Substitutions in a minibinder for the dioxygenase OryG

The target is the alpha-ketoglutarate-dependent dioxygenase OryG.

Target sequence: MHSTKVTYPEPMQLSGILDQYESFQVTPCIGTEFPKANLAEWLHSPNADALLRDLAITIAQRGVVFFRAQTDLDGELQKELTHRLGVQSGKPAGHRLSKHPLHLIRKDDPEMGVLDPGRQQKLHGVENTQKRQRAVLEYHSDGSYEVCPPDFTMLRMTEIPPTGGDTLWASGYELYDRLSTPYQKFFESLTAQHEVPSLRKLAETEPGIYDGPRGAPANTDMQFKQSHPMVRTHPVTGWKTLFAGGLHCRRVNDVTDFESEQLLSKIISLVGDNHDLQVRFRWNNPGDVAIWDNRCVLHCPTQDHYGLGGRMGYRTMGIAEKPYLDPNSPSRQEALAAAAK

Starting binder: GIPVNFDGLTKEQLEELLEILAKLDNKRLRVVAEELLELKEFKALFKFILVEANDKLKERKDEYERANEDEQDEILFEIFFEIEKQVDEIENV

Predicted structure:
Amino acid sequence: MHSTKVTYPEPMQLSGILDQYESFQVTPCIGTEFPKANLAEWLHSPNADALLRDLAITIAQRGVVFFRAQTDLDGELQKELTHRLGVQSGKPAGHRLSKHPLHLIRKDDPEMGVLDPGRQQKLHGVENTQKRQRAVLEYHSDGSYEVCPPDFTMLRMTEIPPTGGDTLWASGYELYDRLSTPYQKFFESLTAQHEVPSLRKLAETEPGIYDGPRGAPANTDMQFKQSHPMVRTHPVTGWKTLFAGGLHCRRVNDVTDFESEQLLSKIISLVGDNHDLQVRFRWNNPGDVAIWDNRCVLHCPTQDHYGLGGRMGYRTMGIAEKPYLDPNSPSRQEALAAAAK
Amino acid sequence: GIPVNFDGLTKEQLEELLEILAKLDNKRLRVVAEELLELKEFKALFKFILVEANDKLKERKDEYERANEDEQDEILFEIFFEIEKQVDEIENV
Repeated sequence: MHSTKVTYPEPMQLSGILDQYESFQVTPCIGTEFPKANLAEWLHSPNADALLRDLAITIAQRGVVFFRAQTDLDGELQKELTHRLGVQSGKPAGHRLSKHPLHLIRKDDPEMGVLDPGRQQKLHGVENTQKRQRAVLEYHSDGSYEVCPPDFTMLRMTEIPPTGGDTLWASGYELYDRLSTPYQKFFESLTAQHEVPSLRKLAETEPGIYDGPRGAPANTDMQFKQSHPMVRTHPVTGWKTLFAGGLHCRRVNDVTDFESEQLLSKIISLVGDNHDLQVRFRWNNPGDVAIWDNRCVLHCPTQDHYGLGGRMGYRTMGIAEKPYLDPNSPSRQEALAAAAK
Repeated sequence: GIPVNFDGLTKEQLEELLEILAKLDNKRLRVVAEELLELKEFKALFKFILVEANDKLKERKDEYERANEDEQDEILFEIFFEIEKQVDEIENV
């Protein structure tokens, strides 16, 4: 037998440097807001590395963090912040920001996504109402079809509609913790496919508009389809989290088609039926920012603002490790219980 | 109904079809067709749109040929709405 010994990153511990800034837990299990902090000031601080390290740990623990009215933050600082959160929390050397698959034809910055209300505003008025009955199906993890999926996504809103346009997140830690022990063990034995069929079809019809890599050396796949563990260990917290379900997660491997449908349906039902593992953020001011960790949350737009006003924002995504499961890692519940002793 | 070339479309024929759809007294179909014609990246994505239009139209040829005018408009809306959603997904991943 020639087994490979695998070593896993050690969990990271907060230094406490962020204790000087006012914050509150938006919900008990997910979401923390820093109502007065200024991210540009943190980036320009001589203590920036320590601030960003503790911020990355906080996001990994809480799933998503929020900041208000970050009007000093521009696109270049946003890219720097998103990248440095990964750098300060142990991402592999040579991994940077995600590049959009169409970066060869874009004249804009390929590392900056723009959320533009134009076409979707008009289409909302003509959309088939039957398609709007299952909004929970829109939950997803960004870029999960890549060999190395994103770590942090940062969204900075610059235009806010008068009503609507909220964003929701669901805790992958809570989703794991709410499974019975037999289901936890079962899911830990499984992988699932993540894919975007429209990108695959485009690659087949226009192969010359893609090149790689898309933010990491391994992110070059032209099928836009990857299998990942259904349960992964978060390298920053050391906690097990569900990493399955949602828009891009299309198939559970090594089970029948019917079993796959049931398992994916179960996960989405857990998300939608359990409002107490979700957090909803109302965008109030230009410059409002959310930063979330795709490794431990699913997120979802509300799509309820179309026709009610403009909504525009800028999105950057970091690229971290290939997902893994450390079989000896604890759940969040187990880790928190151990720490309370 | 709109005459549809089930043998295949060229880019010019696809653009002409979309322009015809954009002028119909069908608000849903008009909006979808207008959005595809105004797509900033239309030139870069035109082959994808063309291939998808051809594939989806061919899949529904018999249904379309048996349909009345209102049903034909609905079939065309479904096809081009799905293509618009695919383009939107491509642009926003």

Every structure and binding outcome below is a computational prediction, and none has been measured.

1. Asp55Glu in helix 3 joins Phe81Ile, Glu84Asn and Gln86Met in helix 4, and the mutant is predicted to strengthen binding. Met86 lies against the target's Ser198, which glutamine only grazed. Asn84 replaces a salt bridge to the target's Arg119 with a hydrogen bond, Ile81 keeps the target's Glu127 but releases Leu123, and position 55 loses its salt bridge to the target's Lys201. These mixed changes do not single out a cause. All four substitutions pass into the running best.

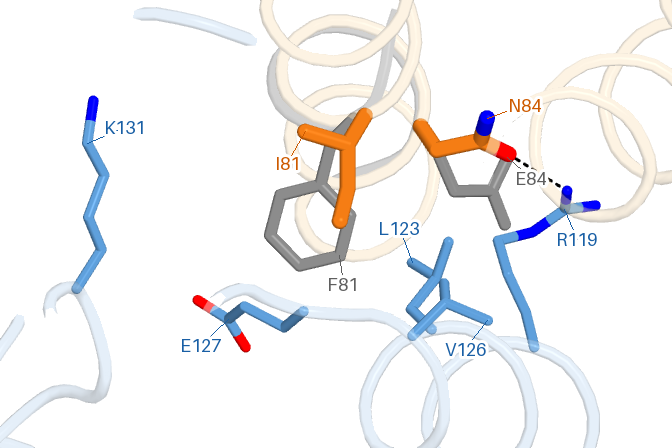
Glu84Asn and Phe81Ile near the target's Arg119, Leu123 and Glu127, with old side chains gray, new ones orange and target residues blue. Throughout, dashed lines are the polar contacts of just the one model drawn; some don't hold up in repeat predictions, and the text doesn't count them.

2. With Phe48Met in helix 3 and Phe77Tyr in helix 4, the predicted effect is strongly negative. Met48 still meets the target's Leu202 but exchanges Lys201 for Thr205. Tyr77 only skims the target's Val126, where phenylalanine sat closely. A flexible chain may fill the first site less well than a ring, and a hydroxyl may be unwelcome at the second.

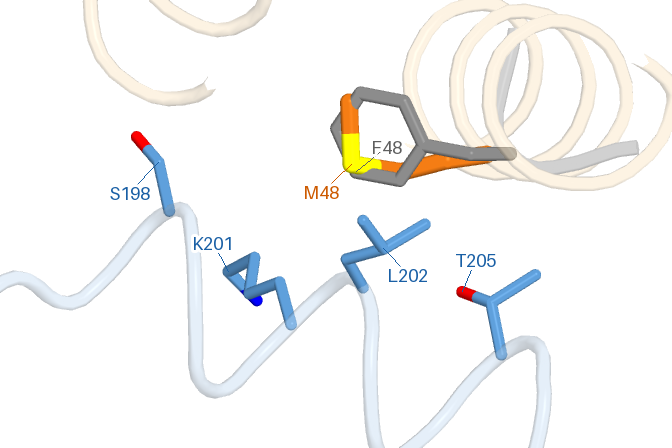
Phe48Met beside the target's Lys201, Leu202 and Thr205.

3. The mutant combining Ala44His, Phe48Leu and Val51Gln in helix 3 with Asn84Tyr is inferior by the score. His44 gains a hydrogen bond to the target's Glu206 and Gln51 one to Thr205, while Leu48 keeps its predecessor's partners. Tyr84, however, no longer hydrogen-bonds to the target's Arg119, and the binder's Glu89 loses a salt bridge to Arg250. New hydrogen bonds evidently do not ensure a gain.

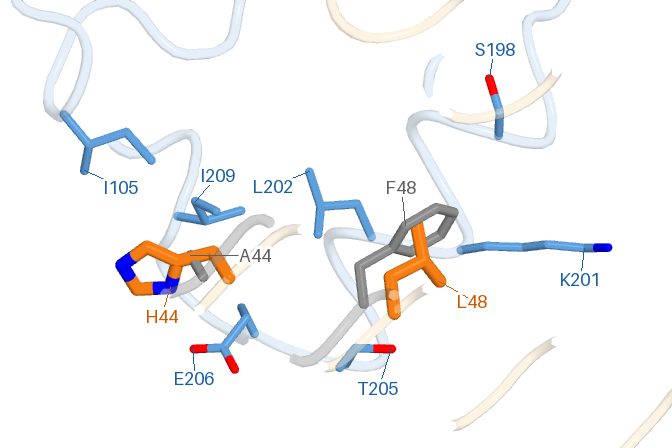
Ala44His and Phe48Leu near the target's Ile105, Leu202 and Glu206.

4. Ala44Asn, paired with Asp88Leu in helix 4, is predicted to weaken binding. Alanine touched the target's Ile105 and Glu206, whereas asparagine keeps only Ile105. Leucine cannot reproduce the hydrogen bond from Asp88 to the target's Gln120 and finds no other lasting partner. Position 44 may prefer a small residue, although both enlargements come with other changes.

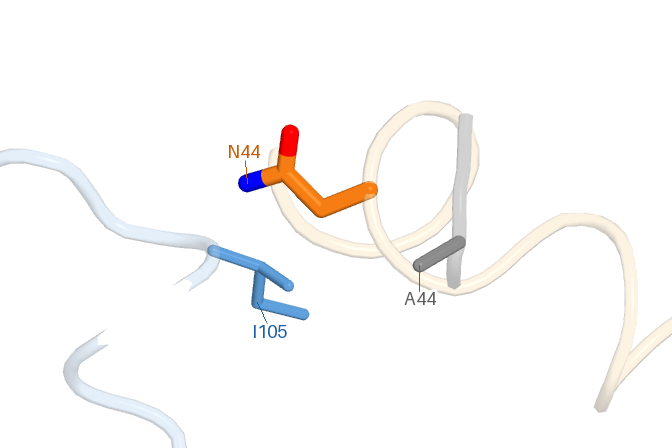
Ala44Asn by the target's Ile105, with the old binder superimposed on the new pose.

5. Val31Tyr and Leu39Tyr in helix 2, with Ile90Gln and Glu91Tyr in helix 4, make a mutant far inferior by the score. Gln90 loses isoleucine's contact with the target's Leu102 and its backbone hydrogen bond to His100, and puts an amide against Leu199 and Leu202, plausibly a poor match for these nonpolar residues. Tyr91 forfeits salt bridges to the target's Arg106 and Arg119. Tyr31 loses the target's Lys122, though Tyr39 settles against Arg119.

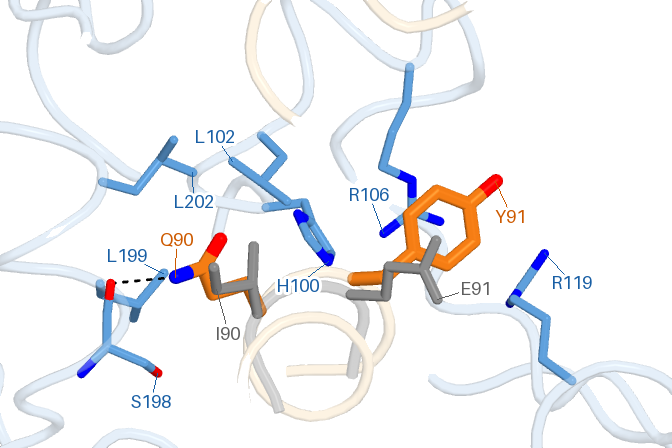
Ile90Gln and Glu91Tyr among the target's His100, Leu102, Arg106, Arg119, Leu199 and Leu202.

6. Lys27Glu in helix 2 and Glu74Arg in helix 4 together are predicted to weaken binding greatly. Lys27 rested on the target's Val126, presumably through its hydrocarbon stem, and Glu74 hydrogen-bonded to the target's Asn128. Neither replacement holds on to the target, so these charge reversals may loosen the same edge of the interface.

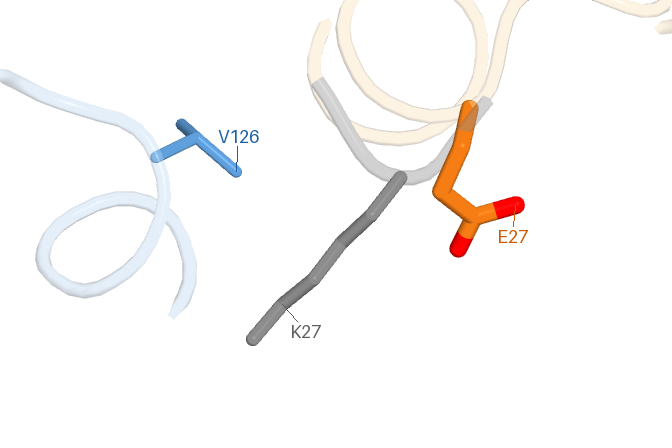
Lys27Glu near the target's Val126.

7. Gln13Ser and Ile20Glu in helix 1, combined with Val31Ile and Asn84Ala, leave predicted binding essentially unchanged. The helix 1 positions make no lasting contact with the target in either form. Ile31 retains the target's Val126 but not Lys122, and Ala84 retains Leu123 without the hydrogen bond to Arg119, which therefore seems dispensable. The running best stands.

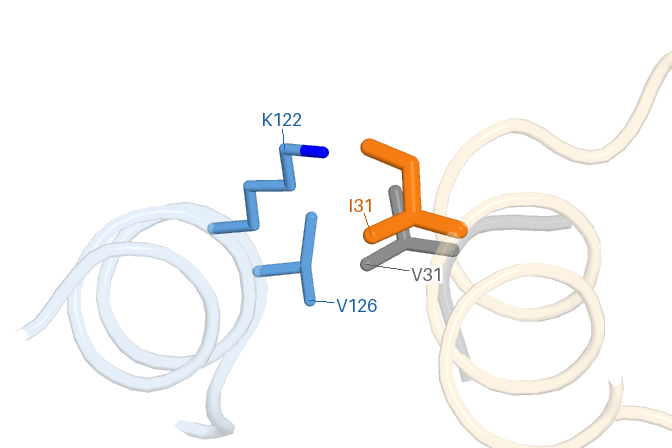
Val31Ile beside the target's Lys122 and Val126.

8. For Glu38Lys in helix 2 and Phe42Glu in the following loop, the predicted effect is positive. The contacts do not explain it: Lys38 brings a positive charge near the target's Lys122, and Glu42 abandons the ring's contacts with the target's Ile105 and Arg106. Elsewhere, the binder's Val93 gains Tyr145 but loses His100, and its Asp88 loses the hydrogen bond to Gln120. Both substitutions are carried forward in the running best.

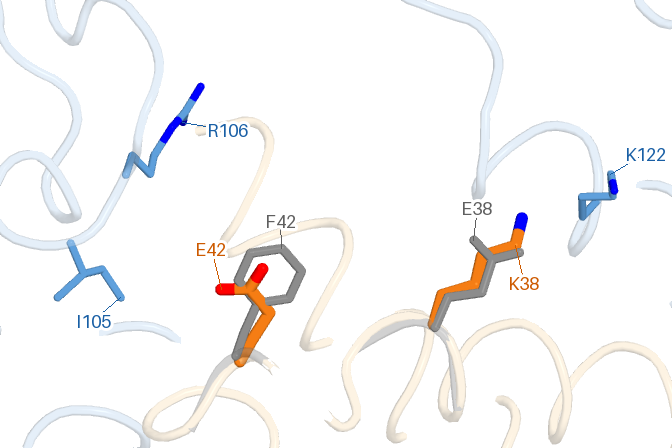
Phe42Glu and Glu38Lys near the target's Ile105, Arg106 and Lys122.

9. Glu65Lys in helix 3 with the reversion Met86Gln scores about level with the running best, which is retained. Position 65 has no stable target partner with either charge. Gln86 merely brushes the target's Ser198 and Lys201, where methionine fitted more closely, suggesting that this packing contributes little.

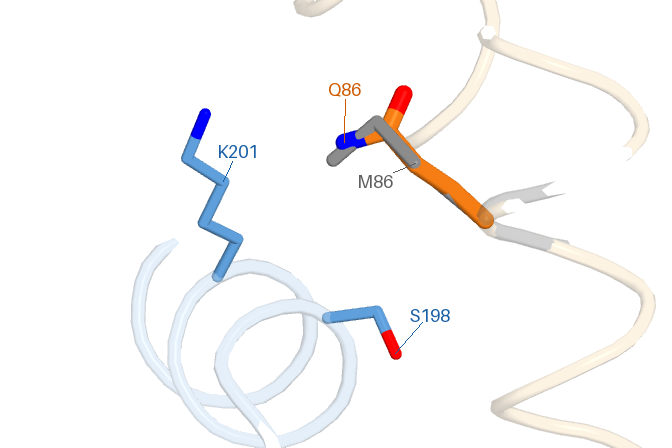
Met86Gln next to the target's Ser198 and Lys201.

10. Leu39Tyr, Glu52Tyr in helix 3, Phe77Leu and Val93Leu at the C-terminus give a mutant that is inferior by the score. Leu93 keeps valine's contacts and adds the target's Val196. Tyr52 trades a salt bridge with the target's Lys201 for packing there and a hydrogen bond to Glu204, while position 39 remains marginal. Leu77 scarcely reaches the target's Val126, echoing Tyr77 and suggesting that phenylalanine fits best.

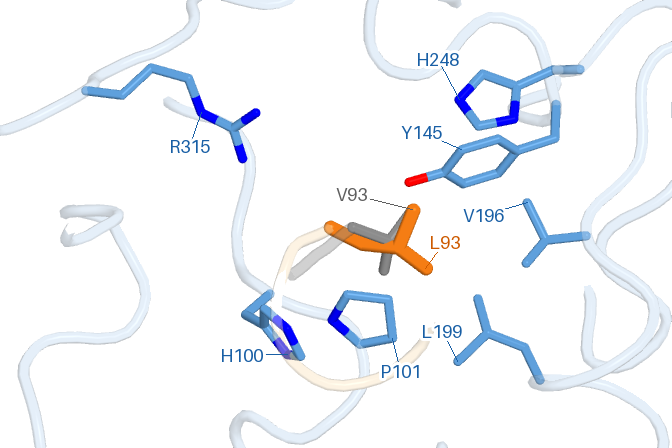
Val93Leu among the target's Pro101, Tyr145, Val196, Leu199 and Arg315.

11. The predicted effect of Phe77Pro and Glu89Gly, both in helix 4, is sharply negative. The mutant cannot be placed reliably on the target, so its contacts are unknown. Phe77 had covered the target's Val126, while Glu89 touched Val196, hydrogen-bonded to Ser198 and formed a salt bridge with Arg250. Proline and glycine remove those side chains and may also destabilize the helix.

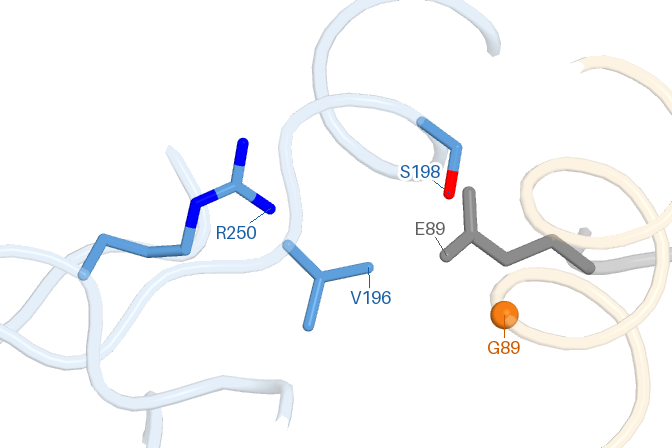
Glu89Gly with the target's Val196, Ser198 and Arg250.

12. Val51His, Glu55Asp, Ile90Asn and Asn92Asp are together predicted to weaken binding severely. The binder sits differently, with Asp92 now reaching the target's His140, Pro301 and Gln303. His51 still meets the target's Thr205, but Asp55 lacks the salt bridge Glu55 now makes with Lys201. Asn90 loses the close fit against the target's Leu102, Leu199 and Leu202, a further hint that this position needs a hydrophobic residue.

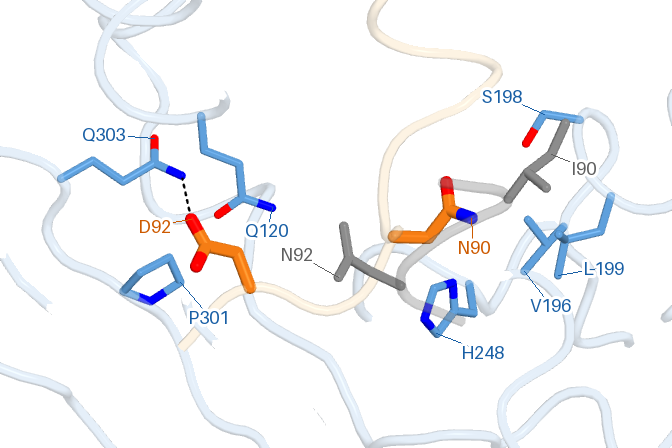
Ile90Asn and Asn92Asp near the target's Leu199, Pro301 and Gln303, with the old binder superimposed on the new pose.

13. Asn5Asp in the N-terminal loop, Glu52Val, Met86Gln and Glu91Leu have a neutral predicted effect and are not adopted. Position 5 stays clear of the target, and Gln86 touches the target's Ser198. Val52 and Leu91 give up salt bridges to the target's Lys201 and Arg119, respectively. Valine still leans on Lys201, leucine preserves backbone hydrogen bonds to the target's His100 and Arg106, and the binder's Asp88 now pairs with Arg119. Neither glutamate appears essential.

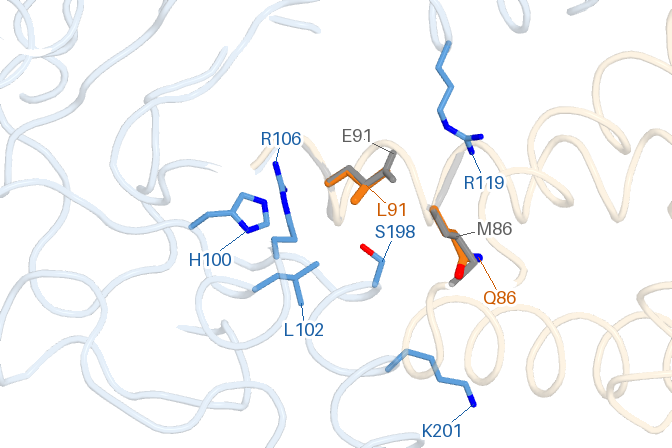
Glu91Leu and Met86Gln near the target's His100, Arg106, Arg119 and Ser198.

14. The mutant carrying Lys27Gln, Glu35Gly in helix 2, Ile81Val and Glu89Gly is much inferior by the score. Gln27 preserves the contact with the target's Val126, but Gly35 loses Lys122 and a backbone hydrogen bond to Arg119, and Val81 hardly reaches Glu127. Gly89 relinquishes the target's Val196, Ser198 and Arg250. Both lost contacts and greater helix flexibility could contribute.

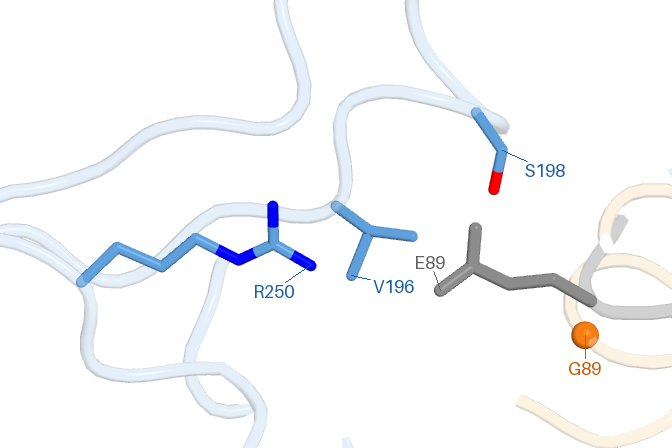
Glu89Gly in the vicinity of the target's Val196, Ser198 and Arg250.

15. Val32Pro and Leu36Arg in helix 2, with Glu52Lys and Asp88Glu, have a heavily negative predicted effect. The binder changes position, and Pro32 and Arg36 lose even their predecessors' faint contacts. Lys52 pairs with the target's Glu204 instead of Lys201, and Glu88 engages the target's Gln120 and Lys131. Meanwhile the binder's Lys27 loses Val126, as does Arg28 its hydrogen bond to that residue's backbone, perhaps because proline distorts helix 2.

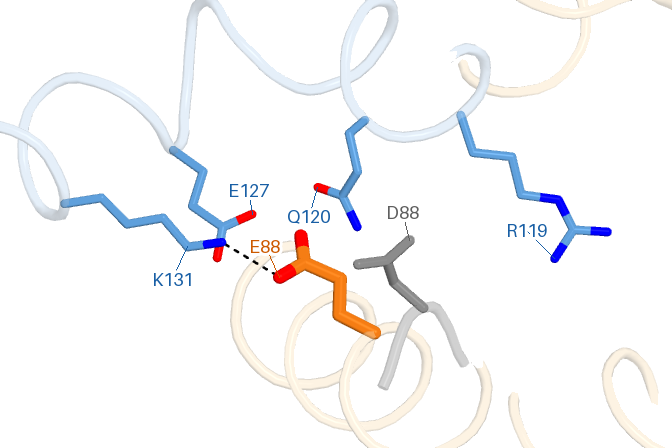
Asp88Glu near the target's Arg119, Gln120 and Lys131.

16. Lys27Tyr with Ile81Asn is predicted to weaken binding markedly. Tyr27 leaves the target's Val126, and Asn81 only grazes Glu127, against which isoleucine rested. The binder's Val31 also loses Val126, and its Arg28 loses the backbone hydrogen bond there, suggesting that the whole cluster around this valine loosens.

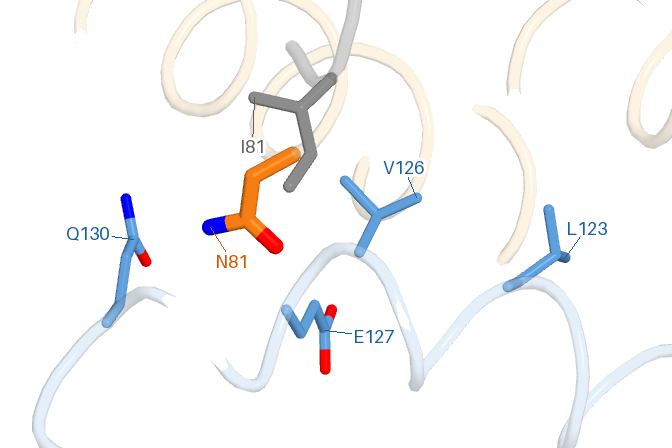
Lys27Tyr's companion substitution, Ile81Asn, near the target's Leu123, Val126, Glu127 and Gln130.

The best design overall is mutant 8, carrying Glu38Lys, Phe42Glu, Asp55Glu, Phe81Ile, Glu84Asn and Gln86Met. It is far superior to the starting binder by the score, and its interface is predicted with confidence.

Final binder: GIPVNFDGLTKEQLEELLEILAKLDNKRLRVVAEELLKLKEEKALFKFILVEANEKLKERKDEYERANEDEQDEILFEIFIEINKMVDEIENV

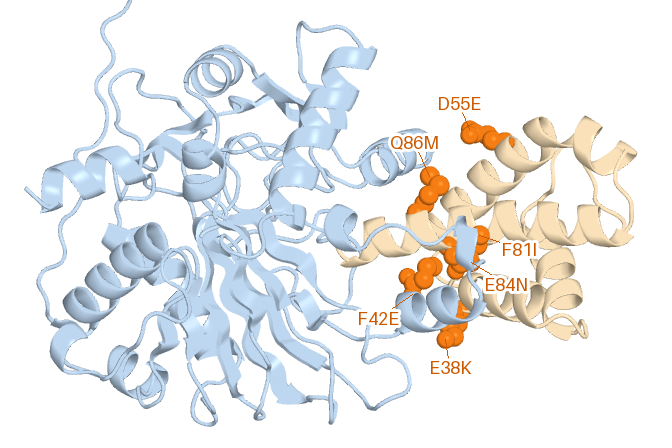
The final complex, with the target pale blue, the binder pale orange and side chains that differ from the start as orange spheres.

Because every mutant combines substitutions, preferences at single positions remain inferences. Around the target's Val126, the predictions favor the binder's Lys27 and Arg28, valine or isoleucine at 31 and phenylalanine at 77, with Ile81 against neighboring Glu127. At the target's Leu102, Leu199 and Leu202, they favor hydrophobic Ile90, with aromatic Phe48 also covering Leu202 and small Ala44 nearby. Acidic Glu89 complements the target's Arg250, while the binder's last residues supply backbone hydrogen bonds to His100, Arg106 and Arg315.

Binder positions 52, 84, 86 and 91 accept some replacements, and positions 5, 13, 20 and 65, away from the interface, appear tolerant. The predictions disfavor proline or glycine in the contacting helices, polar amides at 90 and changes that strip contacts from the target's Val126.